Nanobody substitutions against a DUF501 domain protein

The surface this nanobody covers on the DUF501 domain-containing protein from Jonquetella is made of strands, the loops beside them and the end of a helix. It mixes hydrophobic side chains with glycine-rich backbone and a few charged groups.

Target sequence: MRGPFLGGRSVGSACRRIVEGQMASRRFNERALIGVGSYCSWGYPQVIVCRPLVGARPFPTSFWLTCPWLVKQCGCLESAGGVGQLEAFLADRGAQWRDYQRRYAAFRLSLLLPHQEAFLRRFCRPLWISIAKRGVGGLRTTELPSVKCLHLQVGAWLGMGEHPAQSWLSDSIGPIDCPDRACSRFEENVF

Starting nanobody: QVQLVETGGGLVQAGGSLRLSCATSGFIDNINTSGWYRQAPGKERELVASIARVGSTTYADSVKGRFTISRDNAKNTISLEMNSLKPDDTAVYYCNIITPGFEPTLNWGQGTQVTVSS

A model of the two together, with the target as the first chain:
């Protein structure tokens, strides 16, 4: 488990600038960003770690895929029917899937500050249940395998370091690093 | 904080083999990715091979089929097996370890010289 995500610490400005570049075409609340769950081999953010709660709004996605190359690869696989293929692969792995959802939810819960958890448990039970009991993409931990998109599953895979369909993901995605150090374009150029 | 020590470099004839090893000075239990990089005189440092926590590997096109990266988590080591070496492989080779967090932990050692004679 990644201890450095506890407390009020956040990423530095250089890392934040790169993530902002990666996410420029998408609505993303920068206040949700805690840190980086996976870096690519070039040293750029690949998957970010997000707060489970910003204001009163839950974020069930704790690991958000930000590498533009991997986002494109996921989109290509989705267009080729990858969501259905992954669901078919998981169909006989229900126990592993449910356990994974519980471990994902436990990770998300560990990102709450103690006073936030205490407040939610006492005064906002439905929101606490959403944060504590829901899996990847907000799925209930008792549900049959269901995949909203490959971006969520790849983000979880790389962030958690494992996935019940990791052999399928590895075979289908192939390399997880872009060939050309593409994120260097988001580095600030002073001159 | 954590020091990286590269070993296994040396002088070898073209077509030969070398095995590089990278050890860490302390325990690291949350390695995101590990890699070998090289820098020839007058050139920028380039990625040679990497292995991710999830097991995915990446190789530079110039070394595919000739080099193999591996990781032994019990020994806390990362290795690069280099076969069919060419004079163009001559460089200082560095290992690097990246961990999750607020900044990448790009730890560079002193490197190990690999020289391939024709």

All structures and binding outcomes here are in silico predictions, not measurements. Residues are numbered sequentially along each chain, without an antibody numbering scheme. Each design is made from and compared with the template, the best sequence so far. Substitutions are always in the nanobody.

1. Problem: What happens with arginine in place of Ile98 and tyrosine in place of Gly101, both in CDR3? Solution: The pair is favored by the calculation and becomes the template. Arg98 rests on target Tyr39, as isoleucine did. Tyr101 keeps the backbone hydrogen bond to target Val36, adds one to the Gly159 backbone, and packs against Gly37, Val49, Phe63 and Phe107. Filling this hydrophobic patch probably helps, though the two effects cannot be separated.

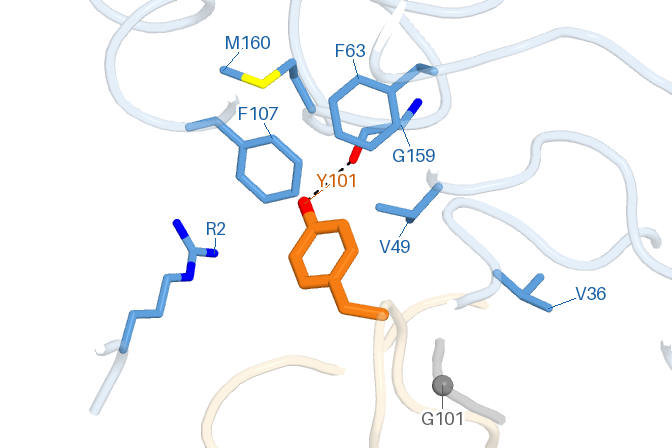
Tyrosine (new side chain, orange) in place of Gly101 (old residue, gray), near target Val36, Val49, Phe63, Phe107 and Gly159 (blue). Throughout, dashed lines are the polar contacts of just the one model drawn; some don't hold up in repeat predictions, and the text doesn't count them.

2. Problem: How does CDR3 take alanine in place of Pro100 and glutamate in place of Phe102? Solution: This design is expected to be a much weaker binder. Position 100 only grazes the target either way. Phe102 lay against target Phe5, Arg9, Ile34, Gly35, Val49 and Leu111, whereas glutamate makes just a salt bridge to Arg9, probably a poor exchange for so much nonpolar contact.

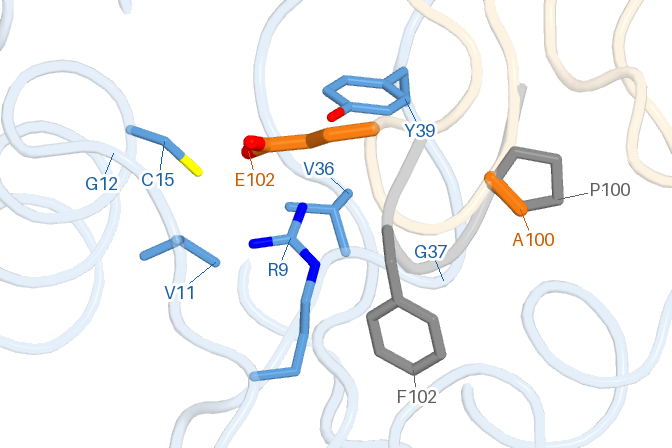
Glutamate in place of Phe102 and alanine in place of Pro100, the old binder overlaid on the new pose, near target Arg9, Val36 and Gly37.

3. Problem: What does arginine in place of Thr33 do in CDR1? Solution: The calculation favors it, and it joins the template. Like threonine, arginine packs against target Tyr39 and hydrogen-bonds to its backbone, but it also extends along Cys40 and Ser41 and forms a salt bridge with Asp177. Its length and positive charge appear to suit this acidic spot.

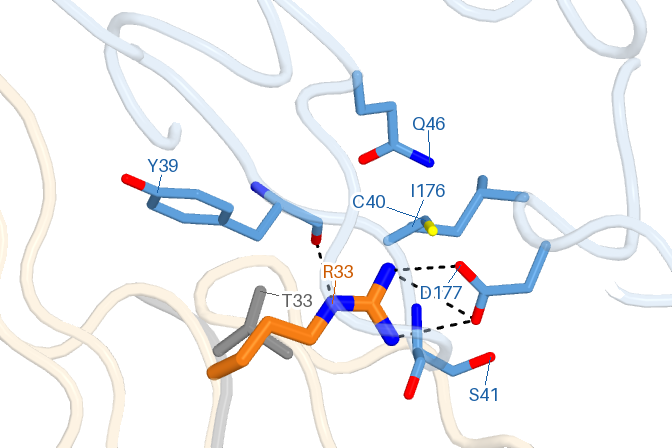
Arginine in place of Thr33, with target Tyr39, Cys40, Ser41 and Asp177.

4. Problem: What follows from glycine in place of Ser50 and proline in place of Thr58 in CDR2, with glutamate in place of Phe102? Solution: The combination is strongly disfavored. Gly50 loses contact with target Ser41, and proline lacks the hydroxyl that let Thr58 hydrogen-bond to Asp177. In a shifted pose, Glu102 gives up phenylalanine's packing for a backbone hydrogen bond with target Tyr39. Any of these losses could contribute.

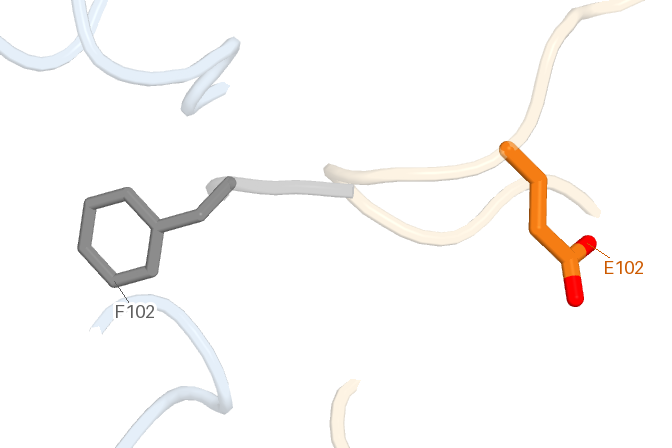
Glutamate in place of Phe102, the old binder overlaid on the new pose, with no target residue close enough to draw.

5. Problem: How do leucine in place of Ala52 and histidine in place of Arg53 in CDR2 fare alongside lysine in place of Tyr101? Solution: A far weaker binder is expected, with no reliable pose to inspect. In the template, Ala52 merely brushes target Ile176, while Arg53 hydrogen-bonds to the Met160 backbone and lies against Gly161. Histidine may be too short for that role, and lysine would bring charge to the nonpolar patch Tyr101 occupies.

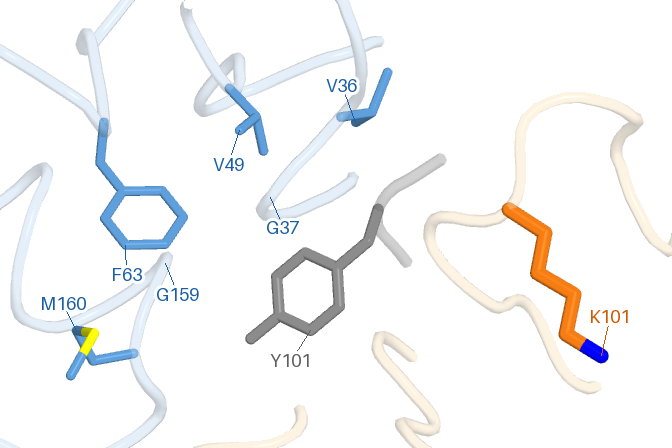
Lysine in place of Tyr101, overlaid on the template's pose, near target Val36, Val49 and Phe63.

6. Problem: What comes of glutamine in place of Ser56 in CDR2 and aspartate in place of Glu103 in CDR3? Solution: The calculation disfavors this design. Serine touched only target Ile176; glutamine also packs against Pro175 and hydrogen-bonds to the Gly174 and Ile176 backbone. Neither acid at 103 makes a lasting contact. However, nanobody Tyr101 loses its packing against target Gly37 and Phe63, and Asn32 its bond to Ser38, which may outweigh the local gains.

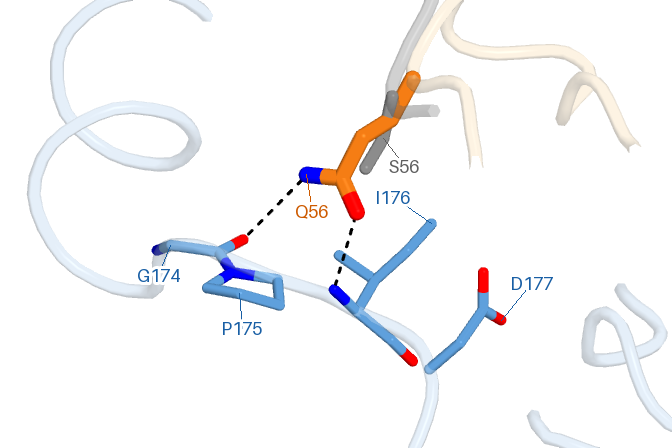
Glutamine in place of Ser56, with target Gly174, Pro175 and Ile176.

7. Problem: What about isoleucine in place of Asn32, glutamine in place of Arg33 and leucine in place of Pro104? Solution: These are heavily disfavored, and the model cannot place the nanobody with confidence. In CDR1, Asn32 hydrogen-bonded to target Ser38 and the Gly37 and Tyr39 backbone, which isoleucine's side chain cannot do. Neutral glutamine cannot keep the salt bridge to Asp177, and leucine may disturb the CDR3 proline's contact with target Tyr39.

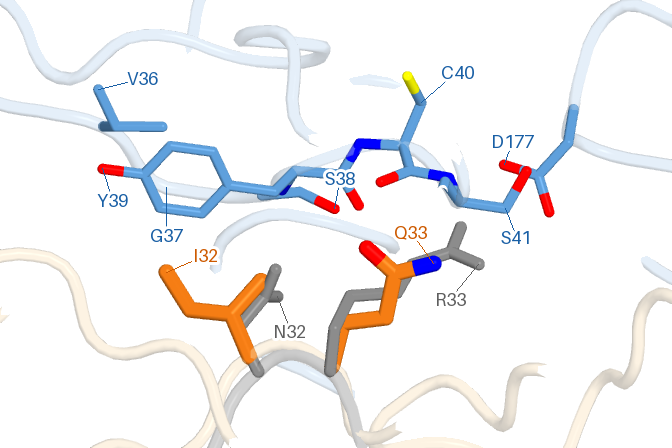
Glutamine in place of Arg33 and isoleucine in place of Asn32, overlaid on the template's pose, near target Ser38, Tyr39 and Asp177.

8. Problem: What is the effect of tyrosine in place of Asn32, valine in place of Thr99 and leucine in place of Tyr101? Solution: The design is expected to bind much more weakly and has no dependable pose. Thr99, in CDR3, hardly meets target Tyr39, so the others are likelier causes. Tyrosine may crowd the polar site beside target Ser38, while leucine lacks both the ring that met Phe63 and a hydroxyl for the Gly159 backbone.

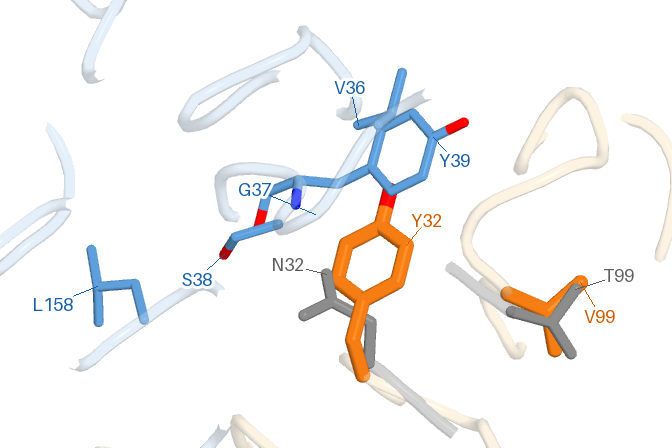
Tyrosine in place of Asn32 and valine in place of Thr99, overlaid on the template's pose, near target Gly37, Ser38 and Tyr39.

9. Problem: How does CDR3 respond to glycine in place of Arg98, valine in place of Tyr101 and serine in place of Phe102? Solution: The calculation strongly disfavors the trio. Gly98 loses arginine's contacts with target Tyr39 and Gly43. The pose moves, leaving Val101 against target Gly43 and Tyr44 and Ser102 just skimming Ala14. These small side chains probably cannot anchor the loop where the rings did.

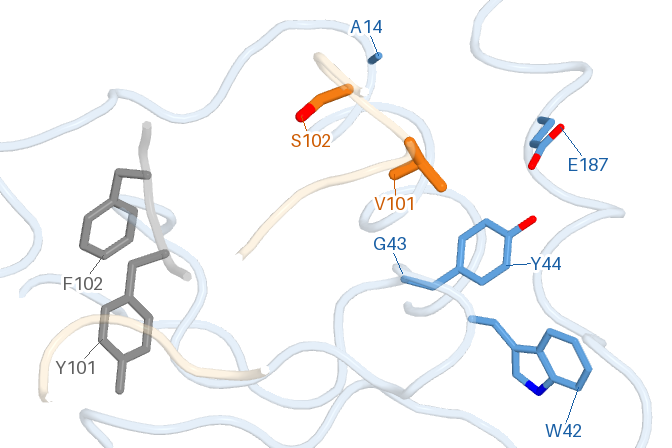
Valine in place of Tyr101 and serine in place of Phe102, the old binder overlaid on the new pose, near target Ala14, Gly43 and Tyr44.

10. Problem: What results from isoleucine in place of Thr99 and histidine in place of Phe102? Solution: A much weaker binder is predicted. Position 99 stays marginal. Histidine bonds to target Arg9 and Tyr39 but loses Ile34, Val49 and Leu111, and neighboring Tyr101 lets go of target Phe63 and Gly159. A polar ring seems a poor substitute in this nonpolar site.

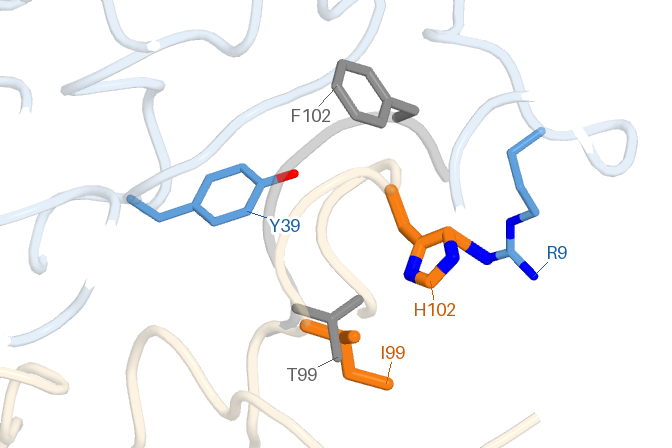
Histidine in place of Phe102 and isoleucine in place of Thr99, the old binder overlaid on the new pose, with target Arg9 and Tyr39.

11. Problem: How do aspartate in place of Asn32, alanine in place of Pro100 and aspartate in place of Glu103 fare together? Solution: The design is expected to be a stronger binder, and all three enter the template. Asp32 still touches target Ser38 and bonds to the Tyr39 backbone, but drops the hydrogen bonds to Gly37 and Ser38. Ala100 and Asp103 remain peripheral. Nanobody Arg53 now hydrogen-bonds to the backbone of target Gly37, Leu158 and Gly159, so the benefit may be indirect, and no single substitution can be credited.

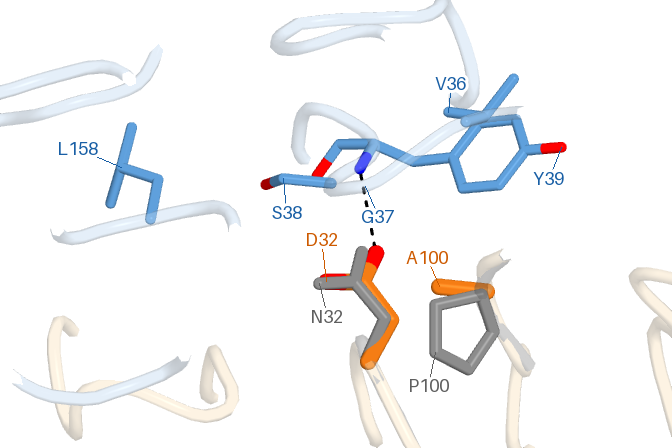
Aspartate in place of Asn32 and alanine in place of Pro100, near target Gly37, Ser38, Tyr39 and Leu158.

12. Problem: What does leucine in place of Arg53 do? Solution: It is strongly disfavored by the calculation, and no trustworthy pose emerges. Arginine bonded to the backbone of target Gly37, Leu158 and Gly159 and lay against Gly161. Leucine's side chain donates no hydrogen bonds, which suggests this helix end needs a polar partner.

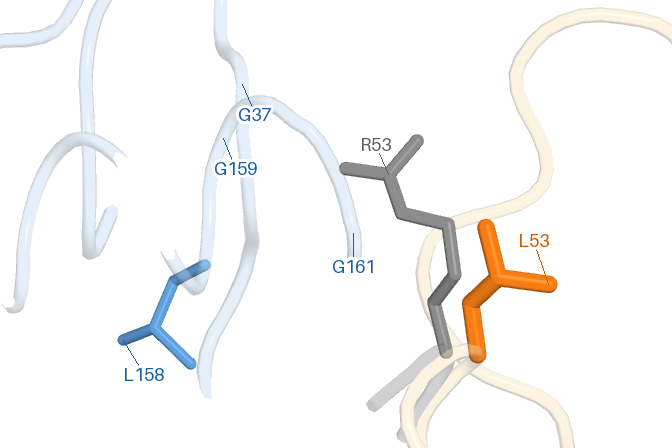
Leucine in place of Arg53, overlaid on the template's pose, with target Gly37, Leu158, Gly159 and Gly161.

13. Problem: What happens with tryptophan in place of Ser50, glycine in place of Thr58 and valine in place of Phe102? Solution: Expected binding is far weaker. In a displaced pose, Trp50 reaches target Gly174 and Pro175, where serine only grazed Ser41. Gly58 loses target Ser41 and Asp177, and Val102 finds no stable partner. Hydrophobicity without phenylalanine's size may be insufficient at 102.

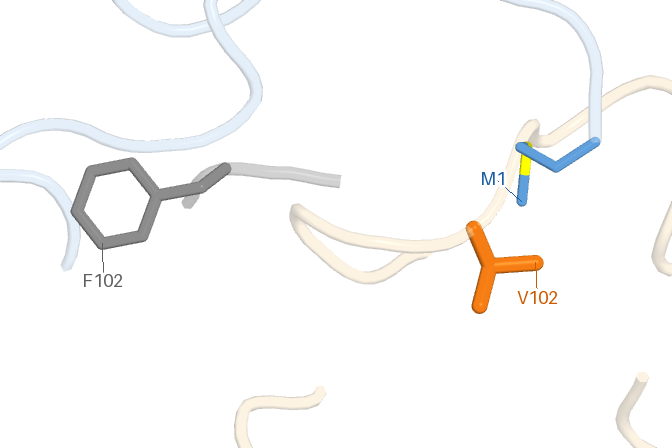
Valine in place of Phe102, the old binder overlaid on the new pose, with target Met1.

14. Problem: What about glutamate in place of Arg33 and tyrosine in place of Thr58? Solution: The pair is heavily disfavored, and its placement is uncertain. Both original residues bonded to target Asp177. Glutamate would probably repel that carboxylate, and tyrosine may be too bulky for threonine's place beside Ser41.

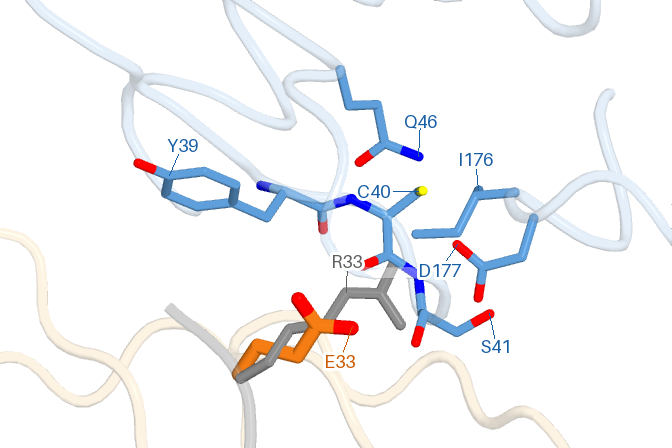
Glutamate in place of Arg33, overlaid on the template's pose, near target Tyr39, Ser41 and Asp177.

15. Problem: What follows from asparagine in place of Arg53 and aspartate in place of Tyr101? Solution: This design is expected to be a far weaker binder. The pose shifts, and Asn53, though polar, loses arginine's backbone bonds and scarcely reaches target Gly161. Asp101 pairs with target Arg9 but gives up Val36, Gly37, Phe63 and Gly159. The salt bridge apparently cannot offset these losses.

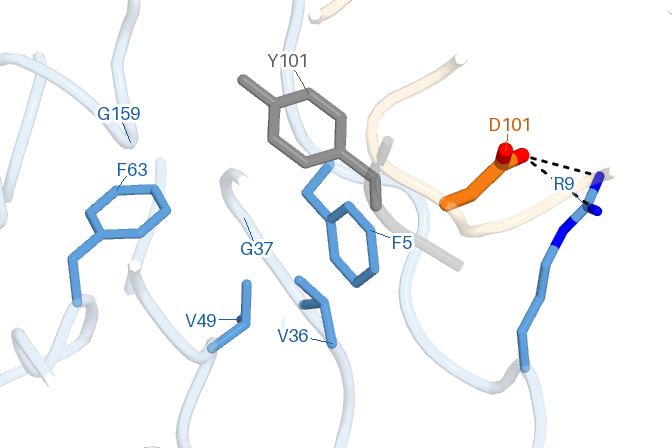
Aspartate in place of Tyr101, with target Arg9, Val36, Phe63 and Gly159.

The best overall is design 11, which carries Asp32, Arg33, Arg98, Ala100, Tyr101 and Asp103. It has a confidently modelled interface and is expected to be a far stronger binder than the starting nanobody.

Final nanobody: QVQLVETGGGLVQAGGSLRLSCATSGFIDNIDRSGWYRQAPGKERELVASIARVGSTTYADSVKGRFTISRDNAKNTISLEMNSLKPDDTAVYYCNIRTAYFDPTLNWGQGTQVTVSS

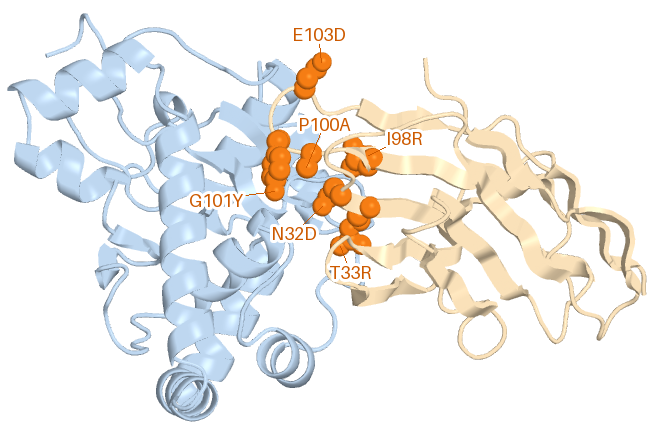
The final complex, with the target pale blue, the nanobody pale orange and side chains that differ from the start as orange spheres.

The predictions favor arginine at nanobody position 33, to reach target Asp177, and at 53, to bond with the backbone around Leu158 and Gly159. Single substitutions support both. Evidence from combined changes points to two aromatic anchors: Tyr101 against target Gly37 and Phe63, and Phe102 against Ile34, Val49 and Leu111. It also suggests a compact polar residue at 32 and threonine at 58. Nanobody Arg98 and Pro104 cover target Tyr39, while Val54 and Ser56 meet the helix end and Ile176.

The predictions discourage shortening the arginines at 33 and 53, placing an acid opposite target Asp177, or trading either ring for a smaller or more polar side chain, even one that gains a bond to target Arg9.